Designing a minibinder against a tail terminator protein

The target is a tail terminator from a marine sediment metagenome, possibly one domain of it: MAYANVAYETFLTGMETILREEFKGSASVYIAEIPEAQTGIAIRLWYLGFEAVDPPFLAVAQEYRHSAEVIVSLPEGDEIVETIDARLEFMSRALRILNDNKNYSPSSVYKWHDGVGDEGEKQEPEIDAETGLKIKEEGWRFIYSATVTEPIA

The starting binder is a helical protein of 90 residues: HSIYVPQETLNEFALKFVEKHPEYFFFVVDLGRDEYYPELMDQIIDEEKEFDLEIVRKVAEENGISEDDFLEFLKLFKRELQEFLKEKNQ

The predicted pose of the binder on its target:
Amino acid sequence: MAYANVAYETFLTGMETILREEFKGSASVYIAEIPEAQTGIAIRLWYLGFEAVDPPFLAVAQEYRHSAEVIVSLPEGDEIVETIDARLEFMSRALRILNDNKNYSPSSVYKWHDGVGDEGEKQEPEIDAETGLKIKEEGWRFIYSATVTEPIA
Amino acid sequence: HSIYVPQETLNEFALKFVEKHPEYFFFVVDLGRDEYYPELMDQIIDEEKEFDLEIVRKVAEENGISEDDFLEFLKLFKRELQEFLKEKNQ
């Protein structure tokens, strides 16, 4: 079992589980880098990496701060209502429910703590001028981070 | 007088303890992360000292753990550490 593989998948699948329970059928949740045609609101998770944090005094565990980007997008052609943007509302719910699970145990072996999302921001679409391919989807995004505790043996 | 146990020895014991008691893995982690680690470990290392219940309550609250469950863990951890130390001195 690859070390990075366990922590990475546990963090991302934990986020996926939390978000799928909150949204159920009202939004699709993806752990994916590959764009797809969408028929409703999509929440996409993109892993950004990890960094080591100071270990506990008793050397039974190691801890890493993991980060992922959460992007909420809508099907092309939807218009933004001046007072309410559906993407912003769904992003706010996603941020709230992840922050409500800031100390989440996705398995009996791994637990995260101090989970927190940033304030979020609107992401403007970006198209590669040479290829015409969409590089960034229009949507609302935030970065969620949490410290994951892992046994050292 | 002061009782000294090398950190290396505490780490060795802690690894054996979590292997034997996997249900307490996160309790050991929380103990080792807390600002009151020095005080609690001093109470663990010294067989004659009792746990300061105000400290126990504070640490349990800060880590979202039942005070009673945390105290039960601390007593078990202390008892087994004391047994481990006796065996290591033979």

The site combines a target loop running from Pro56 to Ala61, a second loop around Ser108 and Val109, and strands bearing Glu63, Lys111, His113 and Thr149. The binder's first three helices meet the Pro56 to Ala61 loop, and its second helix also reaches across the rest of the site. All structures and binding changes here are computed, and none is confirmed by measurement. Each trial mutates the parent, meaning the best binder so far.

The first trial changes glycine 32 to valine in the second helix, and the complex is predicted to be more loosely bound. The parent's Gly32 forms a backbone hydrogen bond with target Phe57. A branched side chain may obstruct so close an approach, although the mutant gives no reliable pose to inspect.

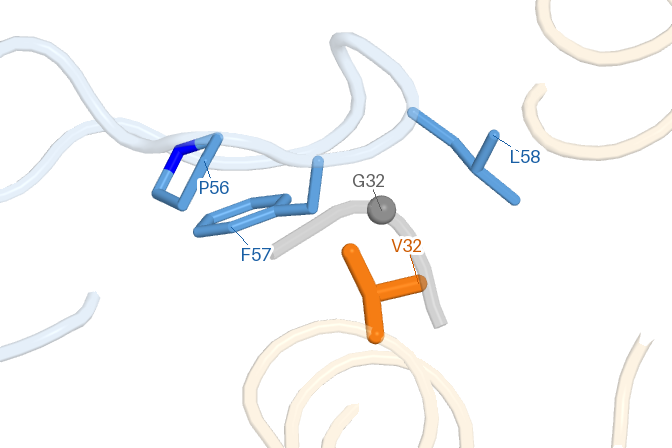
Glycine 32 to valine beside target Pro56, Phe57 and Leu58, with the old residue gray, the new one orange and the target's residues blue. The close-ups each come from a single predicted structure, whose polar contacts are dashed; the text counts only contacts that most of the models share.

The next trial pairs phenylalanine 26 to leucine with glutamate 62 to lysine, and the predicted effect on binding is positive. In the second helix, Phe26 lies against target Val109, Tyr110, Lys111 and Thr149, whereas the smaller leucine rests on Ser108, Val109 and Lys111. In the fourth helix, Glu62 has no lasting contact, and lysine only grazes target Asn103 and Asp114. Binder Phe25 also gains target Val109, and binder Asn63 gains a backbone hydrogen bond to target Lys111. Neither mutation can be credited alone, and both pass into the new parent.

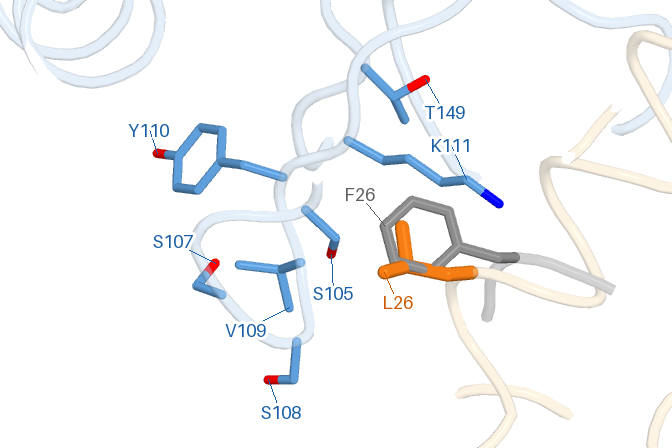
Phenylalanine 26 to leucine, with target Ser108, Val109, Tyr110, Lys111 and Thr149.

For phenylalanine 25 to leucine together with aspartate 30 to proline, binding is predicted to be greatly weakened. Both lie in the second helix. Leu25 keeps target Val60 and Pro151 but loses Val109, and Pro30 gives up the salt bridge to target Lys111. Proline also lacks the backbone NH that helices use, so it may distort this segment. Either mutation could be responsible.

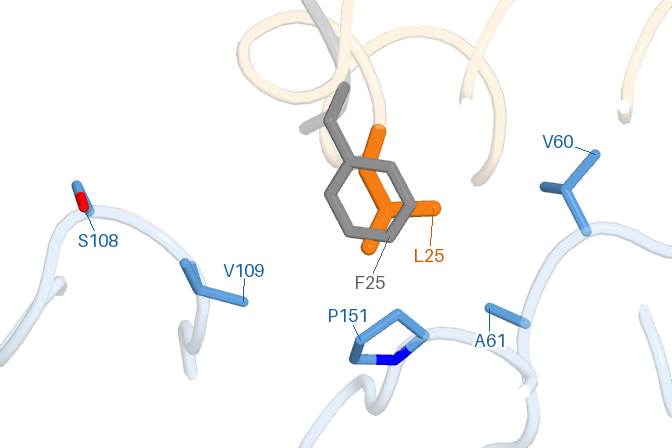
Phenylalanine 25 to leucine, with target Val60, Val109 and Pro151.

Changing arginine 33 to histidine seems to do nothing to predicted binding, so the parent stays. From the second helix, Arg33 forms salt bridges with target Glu63 and Asp114 and a hydrogen bond with His113. Histidine loses these but hydrogen-bonds to Glu63 and still leans on His113, which suggests that a positive charge is dispensable here.

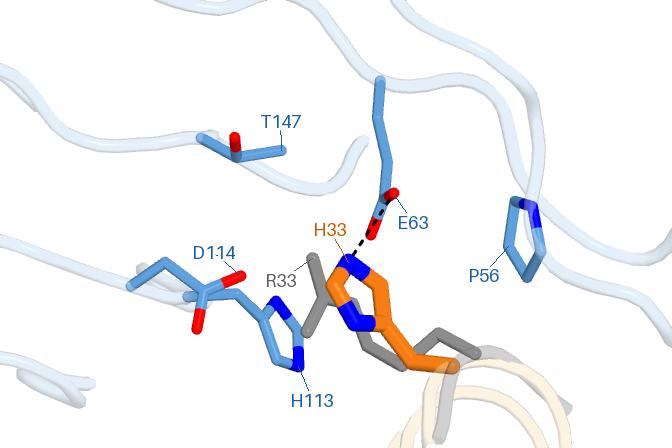
Arginine 33 to histidine, with target Glu63, His113 and Asp114.

The binder with phenylalanine 25 to arginine is predicted to fall far short of the parent. The phenyl ring sits on target Val60, Val109 and Pro151, while arginine merely brushes Val60 and Ser108. A flexible, charged side chain is probably a poor cover for this nonpolar patch.

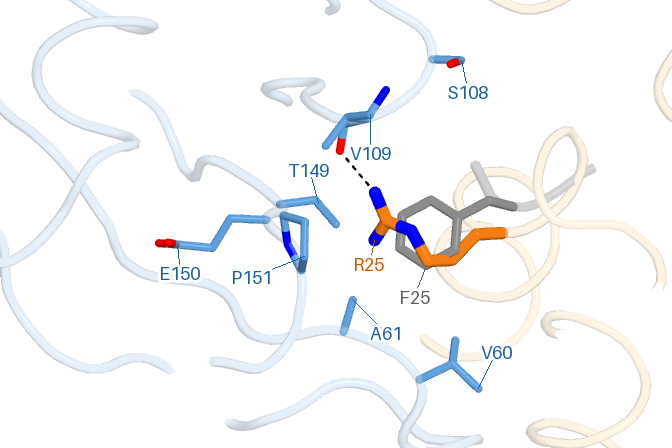
Phenylalanine 25 to arginine, with target Val60, Ser108, Val109 and Pro151.

With glycine 32 to lysine, predicted affinity declines steeply. Lysine lies against target Phe57 and Leu58, but the backbone hydrogen bond to Phe57 disappears, as do those from binder Gln7 and Asn11 to the same loop. As may happen with valine, the side chain seems to hold the two backbones apart.

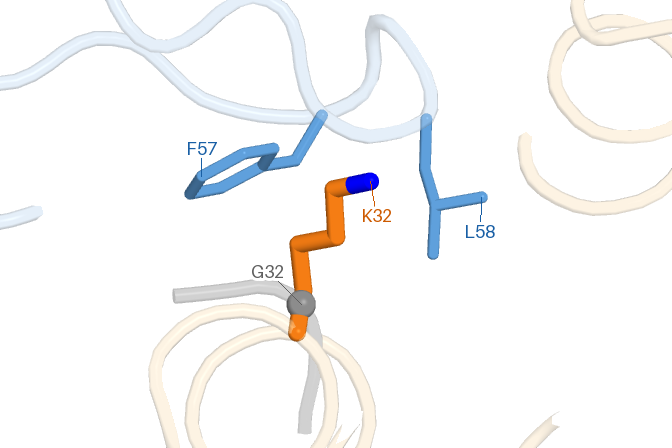
Glycine 32 to lysine, with target Phe57 and Leu58.

With tyrosine 37 to phenylalanine in the third helix, the modelled complex seems more loosely bound. Both rings contact target Phe57 and Leu58, but binder Met41 loses its contact with Leu58. The missing hydroxyl has no evident target partner, so the contacts explain the result only in part.

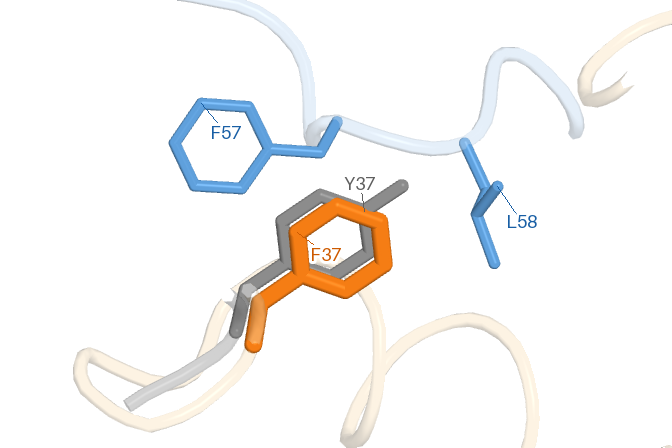
Tyrosine 37 to phenylalanine, with target Phe57 and Leu58.

The computed effect of phenylalanine 25 to histidine plus arginine 33 to serine is strongly negative. No dependable pose emerges. Histidine is more polar than the ring that covers target Val60 and Val109, and serine may be too short to reach target Glu63, but the two effects cannot be separated.

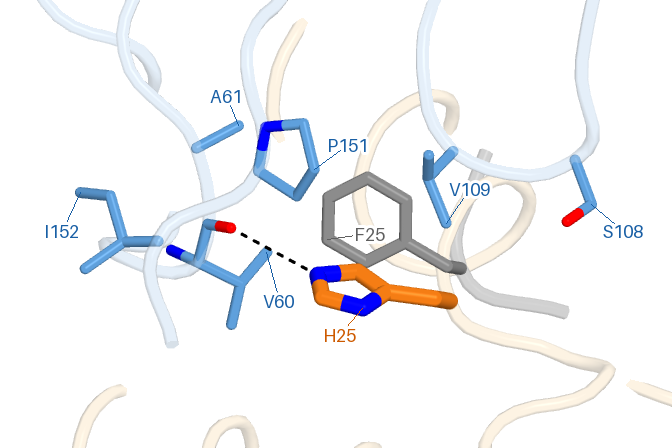
Phenylalanine 25 to histidine, with target Val60, Val109 and Pro151.

For asparagine 11 to phenylalanine with aspartate 30 to asparagine, the prediction is much weaker binding. Again the pose is uncertain. In the parent, Asn11 of the first helix hydrogen-bonds to the backbone of target Ala59, which a phenyl ring cannot do. Asp30 pairs with target Lys111 through a charge that asparagine lacks. Either loss might matter.

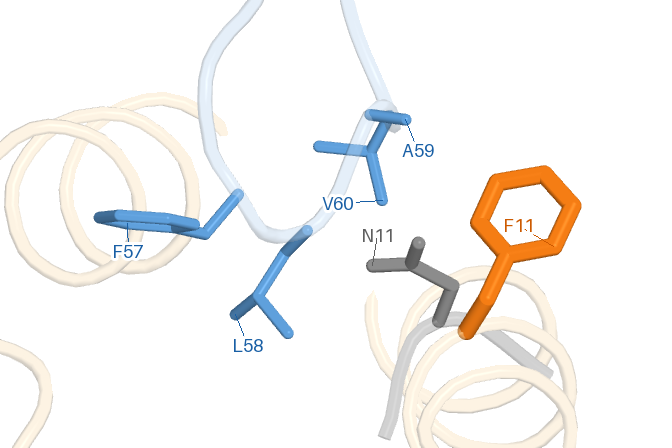
Asparagine 11 to phenylalanine, with target Phe57, Leu58, Ala59 and Val60.

Changing leucine 15 to asparagine in the first helix seems to help predicted binding. Leucine touches target Val60, whereas asparagine hydrogen-bonds to the backbone of target Ala59. Binder Phe25 loses target Pro151 and binder Val28 loses target Leu58, so the new bond apparently outweighs some nonpolar contact. This mutant becomes the parent.

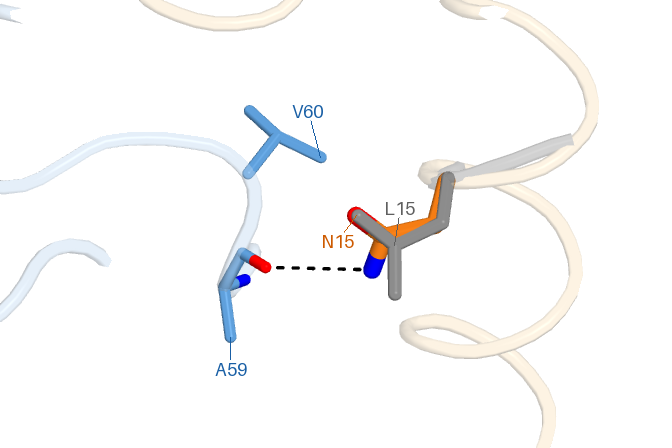
Leucine 15 to asparagine, with target Ala59 and Val60.

The binder with leucine 26 to histidine is expected to underperform the parent. Histidine keeps leucine's contacts with target Ser108, Val109 and Lys111, adds Tyr110, and hydrogen-bonds to the backbone of Ser107 and Ser108. These gains do not explain the outcome, though the cost of drawing a polar ring out of water might.

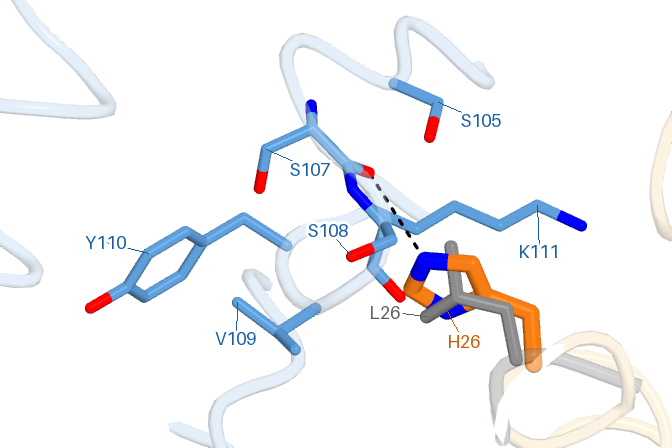
Leucine 26 to histidine, with target Ser107, Ser108, Val109, Tyr110 and Lys111.

With glycine 32 to methionine, computed affinity drops sharply. Methionine contacts target Phe57 and Leu58, but the backbone bond to Phe57 is lost, along with the bond from binder Asn11 to target Ala59. Branched, charged and flexible nonpolar replacements have now all fared worse, which points to a lack of room for a side chain.

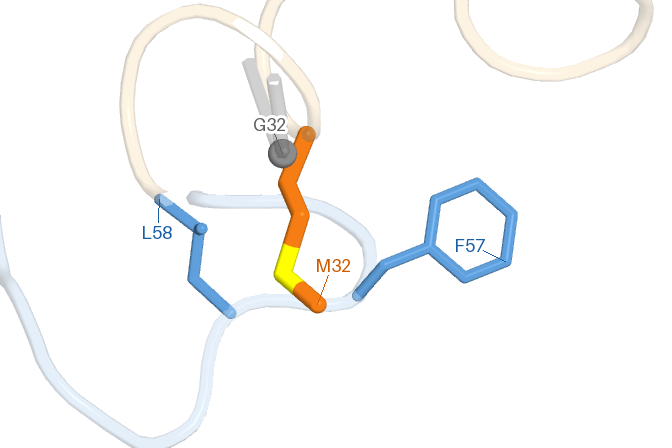
Glycine 32 to methionine, with target Phe57 and Leu58.

With aspartate 30 to asparagine alone, the complex is predicted to be far more loosely bound. In this parent, Asp30 has a salt bridge to target Lys111 and a hydrogen bond to target His113. Asparagine keeps neither, and binder Arg33 loses its salt bridge to target Asp114. Since the two side chains are similar in size, charge is the likely cause. Its loss could also account for both earlier pairs that replace Asp30, without clearing the accompanying mutations.

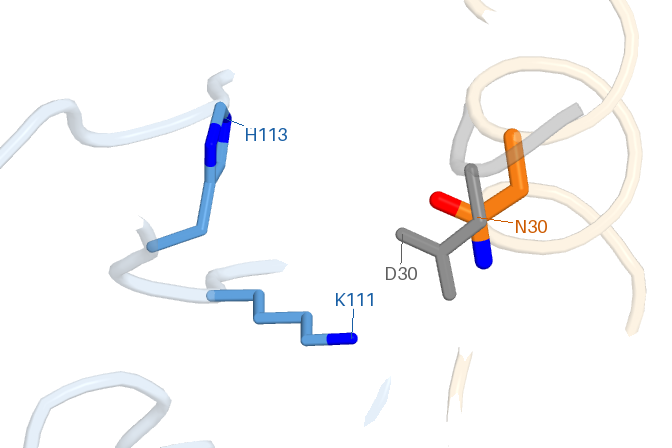
Aspartate 30 to asparagine, with target Lys111 and His113.

The modelled effect of phenylalanine 25 to tyrosine is positive. The ring stays on target Val60 and Val109, and the added hydroxyl allows a hydrogen bond to the Val60 backbone. Unlike leucine, arginine or histidine, tyrosine retains the benzene ring, so it probably gains a polar contact without sacrificing fit. The mutation is carried into the new parent.

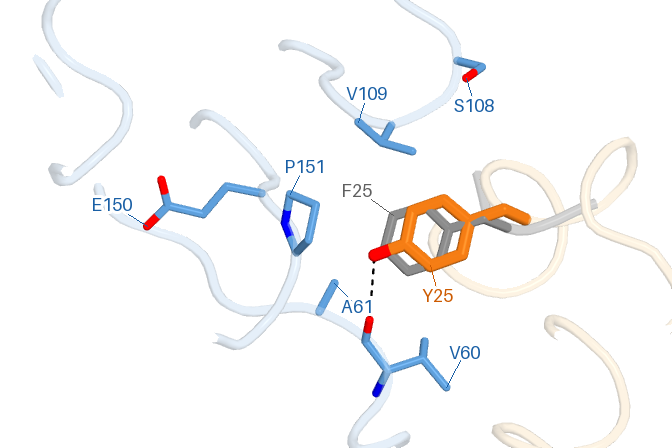
Phenylalanine 25 to tyrosine, with target Val60, Val109 and Pro151.

For aspartate 34 to valine, in the loop after the second helix, predicted binding is weakened. Aspartate hardly reaches target Phe57, while valine settles against it. However, binder Gly32 loses a backbone hydrogen bond with target Leu58, and binder Arg33 no longer lies against target Glu63. The new contact may come at the price of shifting these neighbors.

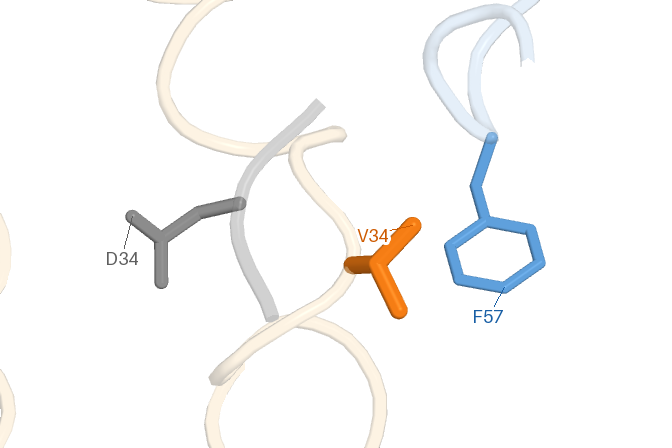
Aspartate 34 to valine, with target Phe57.

Changing lysine 62 to histidine seems to make no real difference to predicted binding, and lysine stays. Where lysine only skims target Asn103 and Asp114, histidine makes a backbone hydrogen bond to the former and also hydrogen-bonds to the latter. Bonds at this edge of the site may do little more than replace bonds to water.

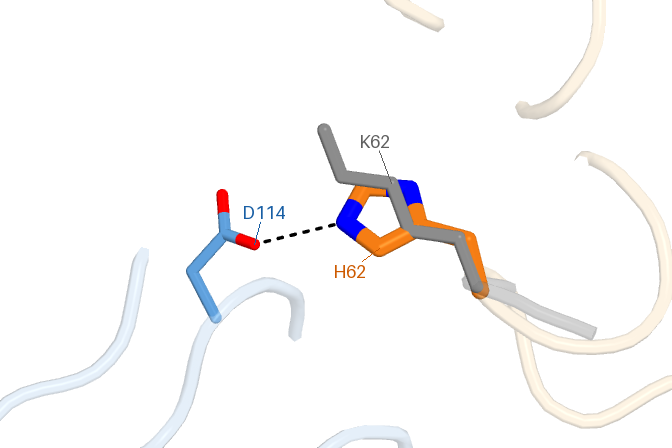
Lysine 62 to histidine, with target Asp114.

The binder with isoleucine 65 to valine is predicted to match the parent, so the mutation is not kept. Either residue at this loop position makes only glancing contact with target Lys111, and removing one carbon presumably costs little.

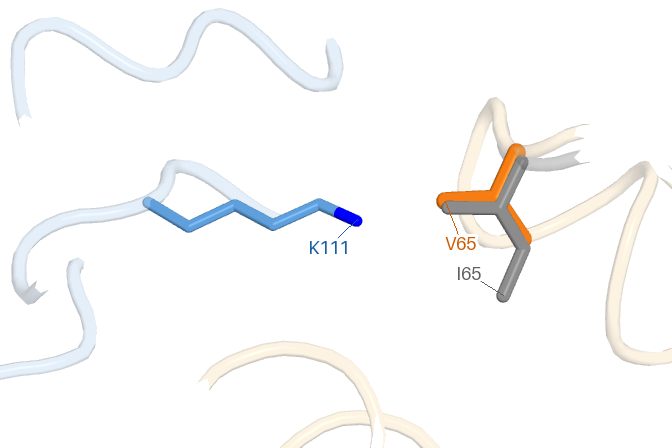
Isoleucine 65 to valine, with target Lys111.

The best design overall carries leucine 15 to asparagine, phenylalanine 25 to tyrosine, phenylalanine 26 to leucine and glutamate 62 to lysine. It is predicted to bind far better than the start, with a confidently modelled interface.

Its sequence is: HSIYVPQETLNEFANKFVEKHPEYYLFVVDLGRDEYYPELMDQIIDEEKEFDLEIVRKVAEKNGISEDDFLEFLKLFKRELQEFLKEKNQ

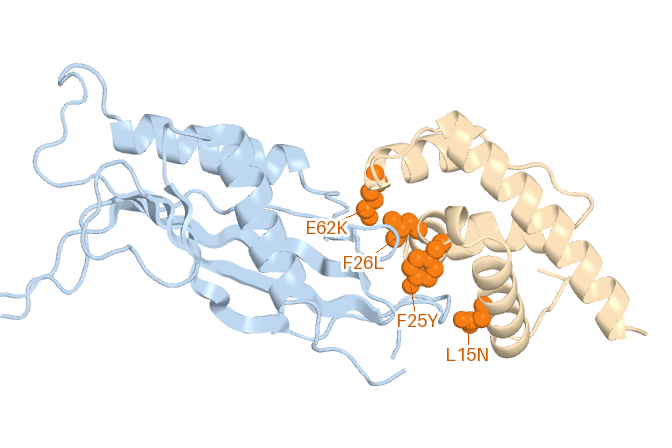
The final complex, with the target pale blue, the binder pale orange and the side chains that differ from the start as orange spheres.

For this target, the predictions favor a binder that hydrogen-bonds to the backbone from Phe57 to Val60. Binder Gln7, Asn11, Asn15 and Tyr25 do so, and Gly32 brings the binder's own backbone alongside. Around these bonds, binder Ala14, Leu31, Tyr37 and Met41 cover target Leu58, with tyrosine preferred to phenylalanine at 37. Position 25 favors a large aromatic ring over target Val60 and Val109, ideally tyrosine, and position 26 favors leucine over histidine. Position 30 favors a negative charge facing target Lys111. Position 33 accepts arginine or histidine near target Glu63, and positions 62 and 65 tolerate the alternatives tried.

The predictions argue against adding a side chain at 32, placing arginine at 25, neutralizing Asp30 or putting valine at 34. Above all, they disfavor nonpolar contacts gained at the expense of hydrogen bonds to the target's backbone.